# Mutating a nanobody against an ExbD/TolR family protein

The starting design is a 125-residue nanobody that sits against an ExbD/TolR family protein from *Pseudomonas viridiflava*, mainly through its CDR3 loop. Every structure and binding outcome here comes from prediction, not measurement.

Target (possibly one domain of the protein): TAPLLSNAIALNLPETVATGEATQQHAVAVSVDATGQVFLDANITSMDQLPATLLNLHQQEPDIAITLRADRSAEYGKVAQVLADVRNAGITQLSVITETP

Starting nanobody: QVQLVESGGGSVQAGGSLRLSCVASGDTSSTNALGWFRQAPGKEREGVAALNRRSGSTYYADSVKGRFTVSLDNAKNTVYLQMNSLKPEDTALYYCAAARYFLGWNSGKLLGGYWGQGTQVTVSA

A model of the two together, with the target as the first chain:
Amino acid sequence: TAPLLSNAIALNLPETVATGEATQQHAVAVSVDATGQVFLDANITSMDQLPATLLNLHQQEPDIAITLRADRSAEYGKVAQVLADVRNAGITQLSVITETP
Amino acid sequence: QVQLVESGGGSVQAGGSLRLSCVASGDTSSTNALGWFRQAPGKEREGVAALNRRSGSTYYADSVKGRFTVSLDNAKNTVYLQMNSLKPEDTALYYCAAARYFLGWNSGKLLGGYWGQGTQVTVSA
């Protein structure tokens, strides 16, 4: 398997997901905590509302970037659902940051 | 930090007009969503009118379409709400909001956002 395939989440990232803070100023964080609660930056949201919200964000800013932050104990299924919602909204600039204890 | 100062509220008879102003100060470089929300006593805050200065998108609540107009003067960092044909049901505390995005139009949830203190609009029958 090519390394690019083994990094499927990274393959959805634009040309360079720089660690520079300037490019991340336009990124919206989607977080999943240990209980499976979903956040957009500091705002509580729900898995049910997330698809519509991401579509709205993409319509407001077509080049929006999403940073996914997931607690390392978060359920894989919930994290996978967030990734699907991001892709289904048409958002192509995605980076994943796993929160460590 | 962004500070928002509303003005232009007051009392008016039904059918009248008011223009609200909201002056933004501070670092507004990341607050492209600008708009007005209102809250009547005993009710949830609701979106009234908004624009996104980067995309050009606008939004109006169904209850105000055709009567209210939101506009922006970038040179003055001022967002306006022109309210025409006012009705008693428009009576509320009107808040200016600026944010990276408005997340829920009827919920008033802001992403990366700031609220003004509010200006009262009272419309008498």
């Amino acid at each position: 398997t090519a390394p690019l395939l083994s990094n499927a989440i990274a393959l959805n990232l634009p040309e360079t997901v720089a660690t520079g803070e300037a490019t991340q100023q336009h990124a919206v964080a989607v977080s999943v905590d240990a209980t499976g609660q979903v956040f957009l930056d500091a705002n509580i949201t729900s898995m049910d509302q997330l698809p519509a919200t991401l579509l709205n964000l993409h319509q407001q800013e077509p080049d929006i970037a999403i940073t996914l932050r997931a607690d390392r104990s978060a359920e894989y299924g919930k994290v996978a659902q967030v990734l699907a919602d991001v892709r289904n909204a048409g958002i192509t600039q995605l980076s994943v940051i796993t929160e460590t204890p | 930090q962004v500070q928002l100062v509303e003005s232009g509220g007051g009392s008016v008879q039904a059918g009248g007009s008011l223009r609200l102003s909201c002056v933004a100060s501070g670092d507004t470089s990341s607050t492209n969503a600008l708009g007005w929300f209102r809250q009547a006593p005993g009710k949830e805050r609701e979106g009234v009118a908004a624009l996104n200065r980067r995309s050009g998108s606008t939004y109006y609540a169904d209850s105000v379409k055709g009567r209210f107009t939101v506009s922006l003067d970038n040179a003055k960092n001022t967002v306006y709400l022109q309210m025409n044909s006012l009705k008693p049901e428009d009576t509320a505390l009107y808040y200016c909001a600026a944010a990276r995005y408005f997340l829920g139009w009827n919920s008033g949830k802001l992403l990366g956002g700031y609220w003004g203190q509010g200006t009262q609009v009272t419309v008498s029958a």

Numbering runs sequentially along each chain, not by an antibody scheme.

In CDR3, Y101 rests against target V28, L57, Q60, E61 and I64, and hydrogen-bonds to E61. R100 bonds to the target backbone at H26 and A27 and pairs with D41, while the F102 backbone bonds to target Q60. L103 touches target L40 and N43, and L111 touches target V28 and D41. From CDR2, R54 forms salt bridges with target E61 and D63.

All mutations are in the nanobody. Each design is made from, and compared with, the best so far, called the template.

## 1. S30R, R54K and F102W

If built, would this design bind better than the starting template? Most likely yes, according to the prediction.

In CDR1, S30 has no steady contact, whereas the longer R30 reaches target H26. K54 keeps the salt bridge to target D63 but leaves E61. W102 lies against target Q60 and adds a backbone hydrogen bond to N56. The new contacts apparently outweigh the losses, which include R100's links to target A27 and D41. No single mutation can be credited, and all three enter the template.

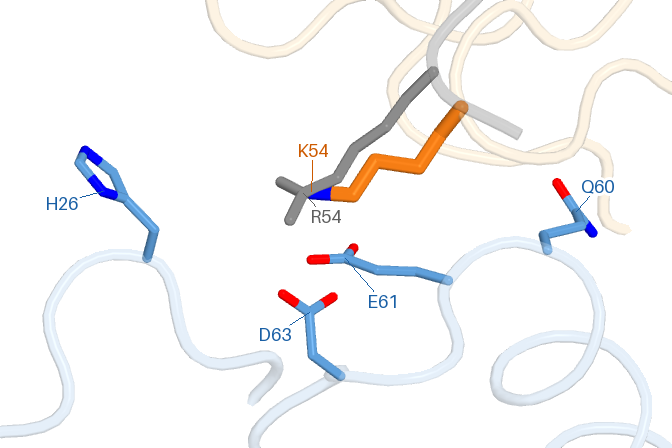
R54K near target H26, Q60, E61 and D63, with the old side chain gray, the new one orange and target residues blue. These views use one predicted model apiece and draw its polar contacts as dashes; the discussion ignores those that don't recur across predictions.

## 2. K54G and W102F

What do these mutations do to target engagement? It is predicted to become far weaker.

Glycine cannot make K54's salt bridge to target D63, and phenylalanine offers Q60 a smaller ring. Either loss could matter. The model finds no reliable placement for this design, so its new contacts are unknown. The template stays.

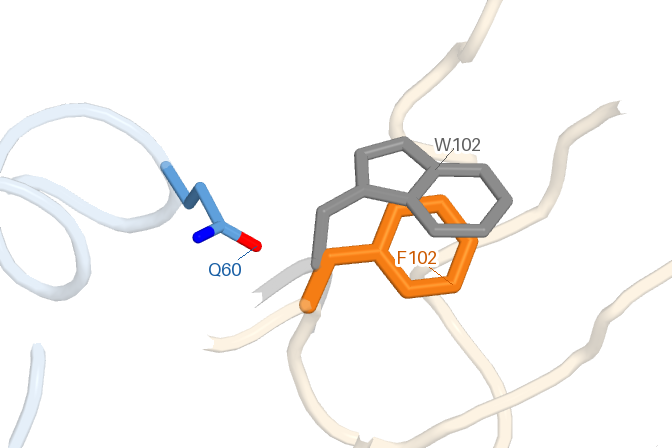
W102F beside target Q60.

## 3. L103D

How does L103D bind compared with the template? Far more weakly, the model suggests.

In the template, L103 only grazes target T53, N56 and L57. Aspartate would put a charge beside this partly nonpolar helix surface, with no positive partner among those residues. That may explain why no dependable complex emerges. Leucine stays.

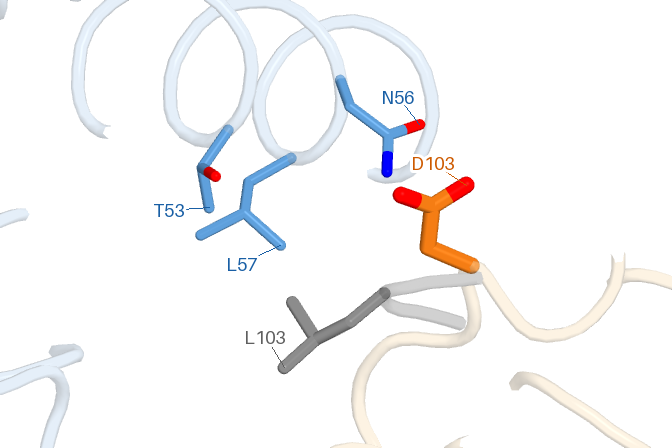
L103D overlaid on the template's pose, with target T53, N56 and L57.

## 4. L103F

Would phenylalanine here beat the template? Probably not; it is predicted to fall far short.

The side chain remains nonpolar, yet the design cannot be placed with confidence. Perhaps a rigid ring fits poorly beside target T53, N56 and L57, although leucine's light contacts do not explain so large a drop. Leucine is kept.

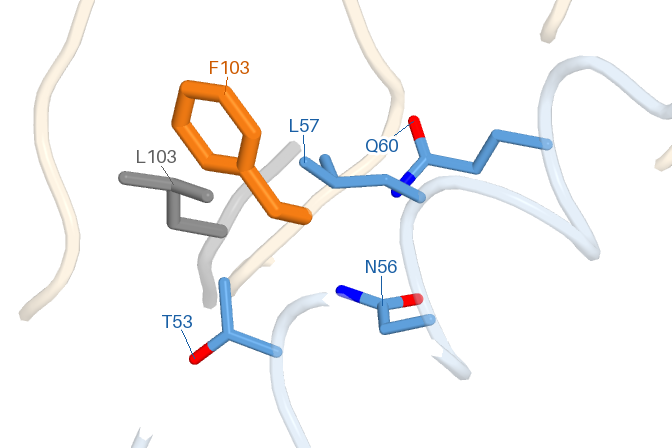
L103F overlaid on the template's pose, with target T53, N56, L57 and Q60.

## 5. R100G, W102F and L103A

What happens to engagement with these mutations? The predicted result is much weaker engagement, with no trustworthy pose.

R100 lies against target H26 and bonds to its backbone, and glycine has no side chain to do either. The other mutations shrink the residues facing target Q60 and L57. Lost contact surface is a plausible cause, and the template stands.

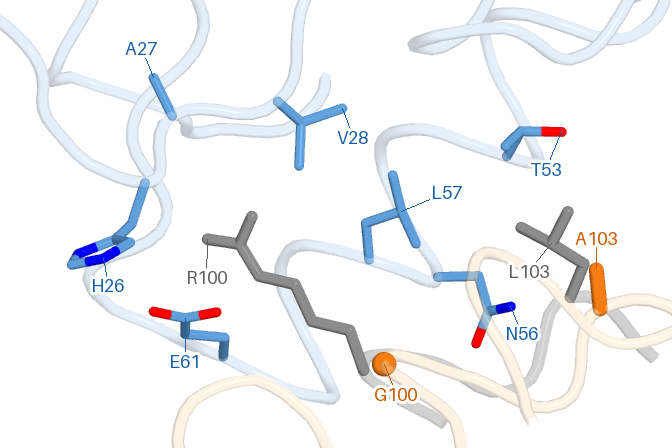
R100G and L103A overlaid on the template's pose, near target H26, T53, N56 and L57.

## 6. S55T, Y101K and W102Q

How does this design compare at binding? It is expected to bind far more weakly.

S55 in CDR2 touches target Q60, where threonine adds a methyl group. Lysine brings charge to Y101's nonpolar neighbors, target V28, L57 and I64, and glutamine removes the ring against Q60. Any of these could leave the pose as uncertain as it is. None is kept.

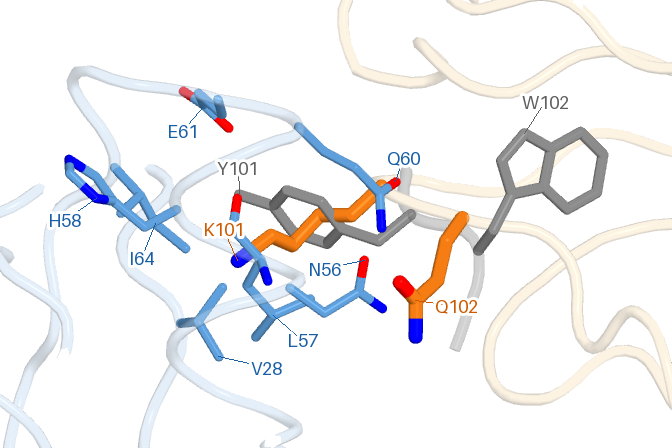
Y101K and W102Q overlaid on the template's pose, near target V28, L57, Q60 and I64.

## 7. R100Y, L103T and L111I

Would this combination outdo the template? Probably not; the model puts it far behind.

Tyrosine replaces the arginine bonded to target H26, threonine puts a shorter, more polar group near target L57, and isoleucine reshapes the contact with target V28 and D41. Without a credible complex, their effects cannot be separated. The template is unchanged.

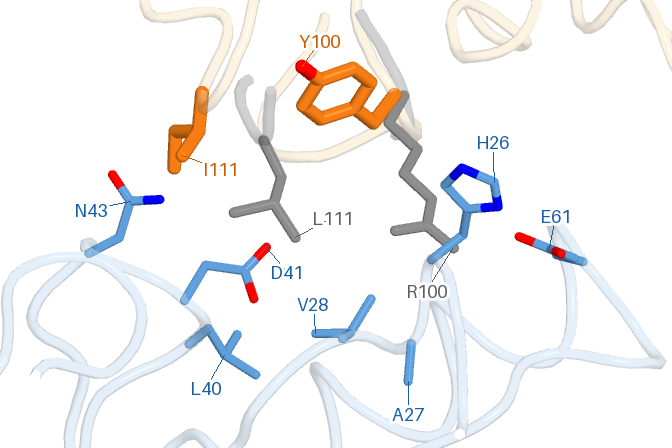
R100Y and L111I overlaid on the template's pose, near target H26, V28 and D41.

## 8. R30E and Y101S

How does engagement respond to this pair? It falls sharply in the prediction, and no binding mode is well supported.

Glutamate reverses the charge beside target H26. Serine is small and polar, so it probably leaves bare the nonpolar surface Y101 covers, including target L57. Neither mutation is retained.

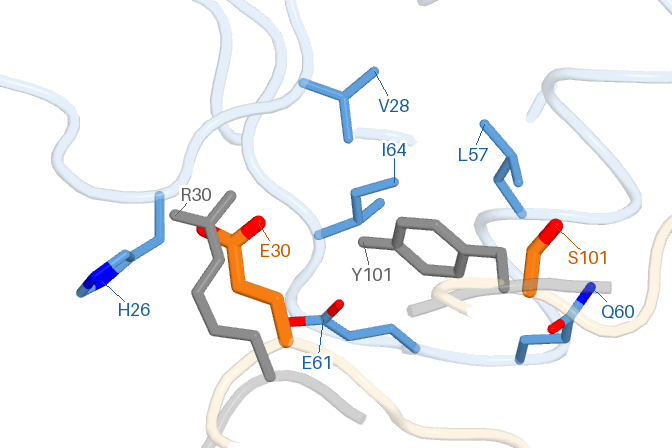
Y101S and R30E overlaid on the template's pose, near target H26, V28, L57 and I64.

## 9. K54R and L103M

How tightly does this design bind relative to the template? Much less tightly, by prediction, with an uncertain pose.

Arginine at 54 already pairs with target D63 in the starting design. Suspicion therefore leans toward methionine, longer and more flexible than the leucine beside target L57, but this pair does not isolate it. Both are set aside.

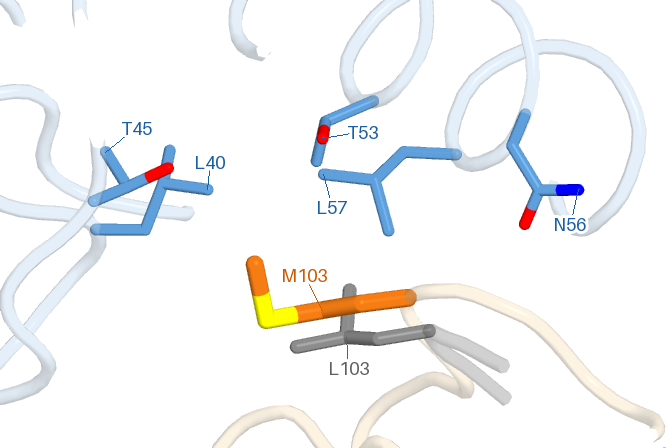
L103M near target L40, T53, N56 and L57.

## 10. R30T, K54Y and Y101R

If made, would this design improve on the template? Probably not; its predicted binding is far worse.

Threonine shortens the reach toward target H26, tyrosine cannot form a salt bridge with target D63, and arginine brings charge near target V28 and L57. Each could contribute, but the model settles on no clear arrangement. The template remains.

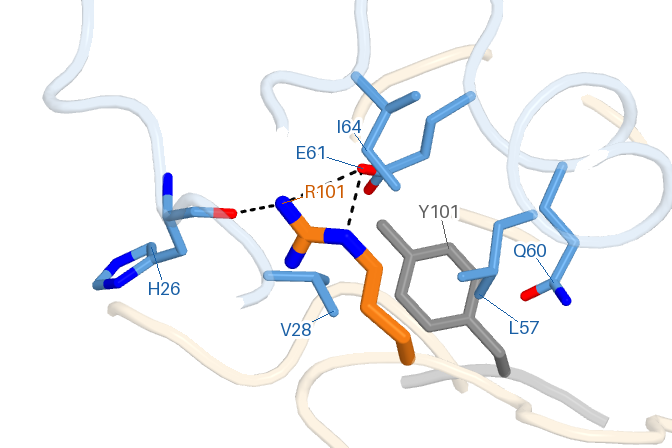
Y101R among target V28, L57, Q60, E61 and I64.

## 11. R30I, R100V and Y101K

What follows for engagement from these mutations? A large loss is predicted, with no dependable placement.

Both arginines touching target H26 become shorter side chains that cannot hydrogen-bond. Lysine at 101 might in principle pair with target E61, but any such benefit fails to rescue the combination. Nothing carries forward.

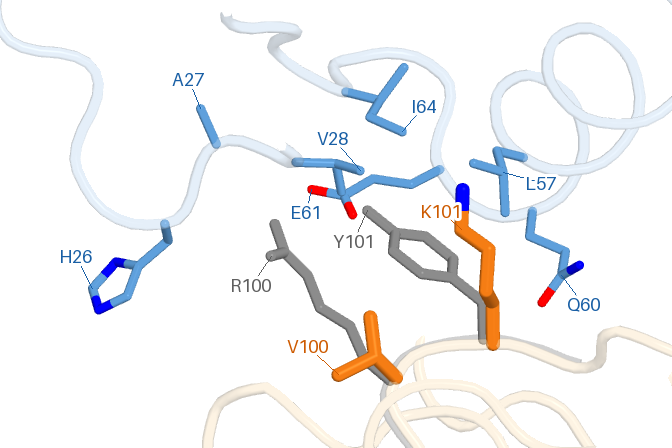
Y101K and R100V overlaid on the template's pose, near target H26, V28, L57 and E61.

## 12. R100M

How does R100M bind compared with the template? Far more weakly in the model, which cannot position it reliably.

Methionine keeps much of arginine's length but lacks its charge and hydrogen-bond donors. This lone mutation suggests that lying against target H26 is not enough, and that the backbone bond or the charge matters. Arginine stays.

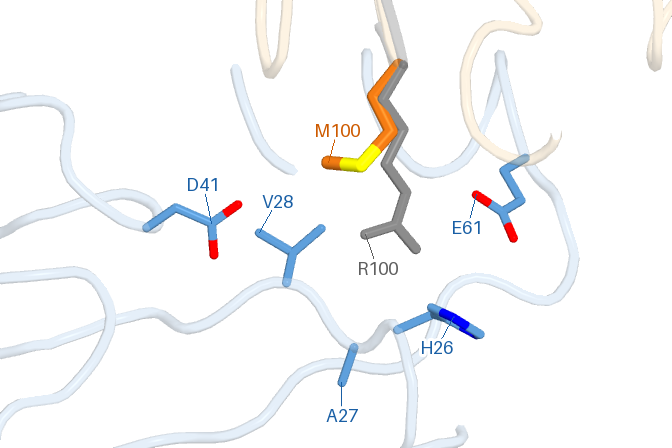
R100M overlaid on the template's pose, near target H26, A27, D41 and E61.

## 13. N52S, K54L and L111S

Would this design bind better than the template? Probably not; it is predicted to trail by a wide margin.

In CDR2, serine may be too short to keep N52's hydrogen bond to target Q60, and leucine cannot pair with D63. Serine at 111 withdraws nonpolar cover from target V28. The complex is too uncertain to show which matters, and the template holds.

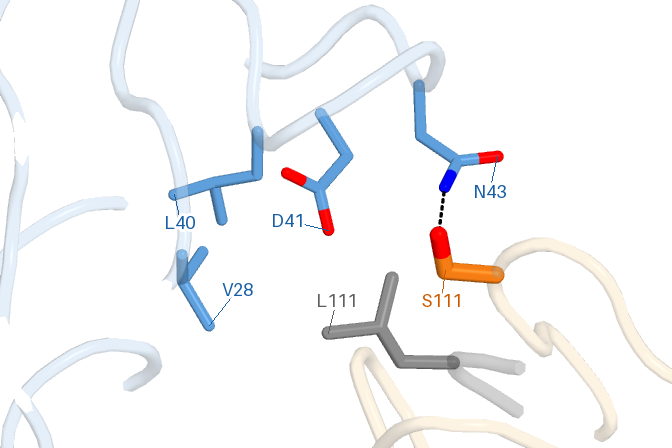
L111S near target V28, L40, D41 and N43.

## 14. S55N and Y101R

What effect does this pair have on engagement? The prediction is a steep decline, without a convincing pose.

Asparagine adds bulk where S55 meets target Q60, and arginine again places charge near target L57. The result fits a dislike of polar side chains at 101, though each has come with other mutations. Neither change is adopted.

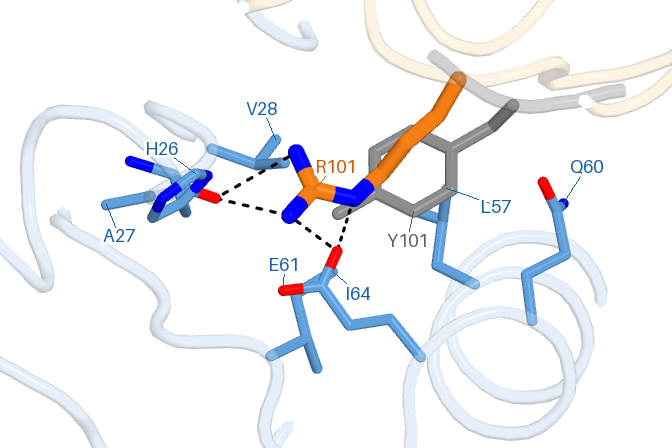
Y101R near target H26, V28, L57, Q60 and E61.

## 15. Y101L

How does Y101L bind compared with the template? It is predicted to bind more tightly.

L101 touches only target L57 and Q60, giving up tyrosine's contacts with V28, E61 and I64, including the hydrogen bond. The K54 salt bridge to target D63 and the W102 bond to target N56 also go. However, L103 and L111 now both settle against target L57. A smaller nonpolar residue at 101 seems to let CDR3 close around that leucine, repaying the lost polar contacts. This becomes the template.

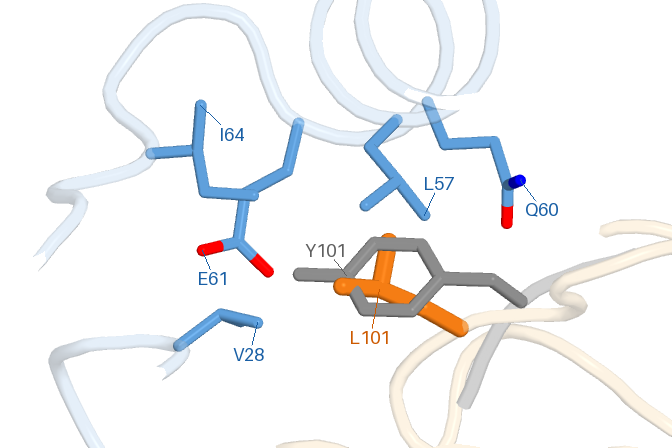
Y101L among target V28, L57, Q60, E61 and I64.

## 16. L110Y and L111I

Would these CDR3 mutations beat the new template? Most likely yes, and by a large predicted margin.

L110 only brushes target N43, whereas Y110 makes a backbone hydrogen bond to it. I111 keeps the nonpolar contacts with target V28 and L57 while leaving the charged D41. L103 also gains a backbone bond to target N56. Since the new bonds use the backbone, the loop may simply be better seated. Neither mutation can be credited alone, and both join the template.

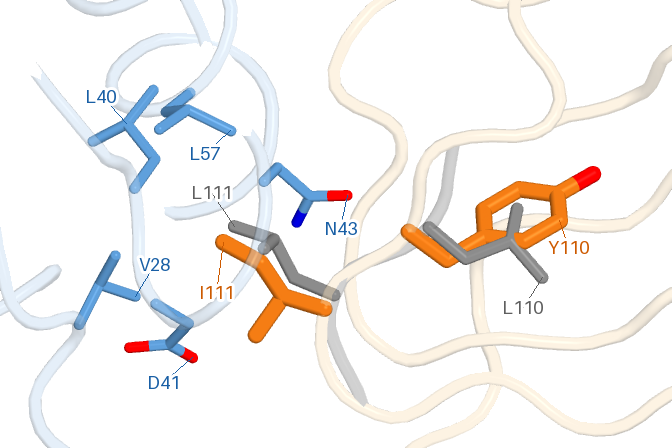
L111I and L110Y near target V28, L40, D41, N43 and L57.

## 17. R30H, R100Y and K109F

What do these mutations mean for engagement? It is expected to weaken greatly, and the pose becomes unreliable.

In this template, R30 hydrogen-bonds to target H26, R100 bonds to the H26 backbone and pairs with E61, and K109 in CDR3 bonds to the backbone of target I44. Replacing these long, positive side chains with rings probably disrupts that network. The template stays.

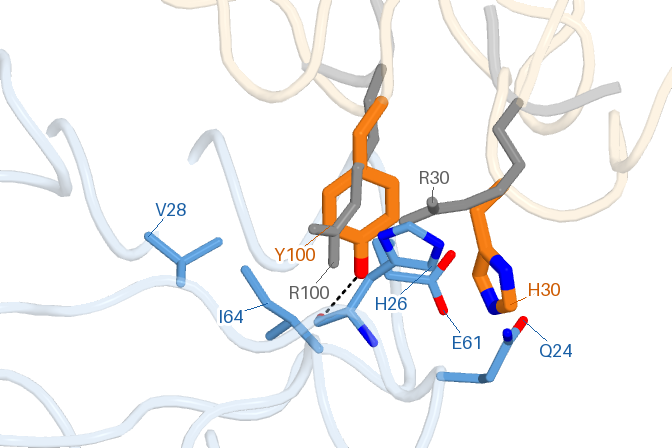
R100Y and R30H overlaid on the template's pose, near target Q24, H26 and E61.

## What this target wants from a binder

Design 16 is the best overall, with a confidently modelled interface and far better predicted binding than the start. It carries S30R, R54K, Y101L, F102W, L110Y and L111I.

Final nanobody: QVQLVESGGGSVQAGGSLRLSCVASGDTSRTNALGWFRQAPGKEREGVAALNRKSGSTYYADSVKGRFTVSLDNAKNTVYLQMNSLKPEDTALYYCAAARLWLGWNSGKYIGGYWGQGTQVTVSA

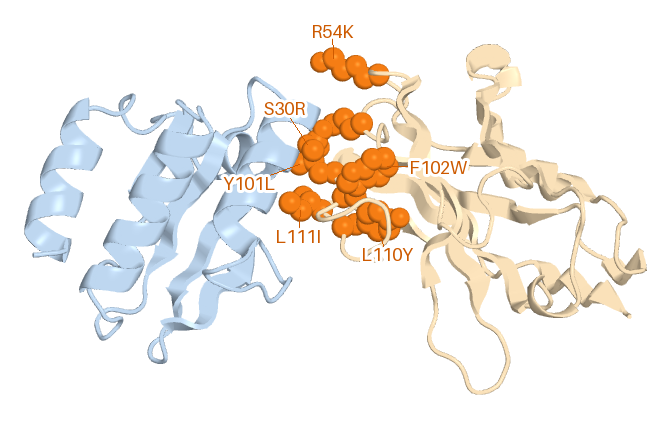
The final complex, with the target pale blue, the nanobody pale orange and side chains that differ from the start as orange spheres.

The predictions favor a nonpolar core around target L57: leucines at nanobody positions 101 and 103, and isoleucine at 111, which also covers target V28. Around it, they favor arginines at 30 and 100 against target H26, tryptophan at 102 against Q60, and lysine at 109 reaching the I44 backbone. Backbone hydrogen bonds from W102, L103 and Y110 to target Q60, N56 and N43 complete the interface. Single mutations directly support the choices at 100, 101 and 103; the rest come from combinations.

The predictions argue against aspartate or phenylalanine at 103, removing the arginine at 100 and, less certainly, polar or charged side chains at 101. They also favor fit over sheer contact, since the salt bridge to target D63 and the broad reach of Y101 both disappear in a design predicted to bind better.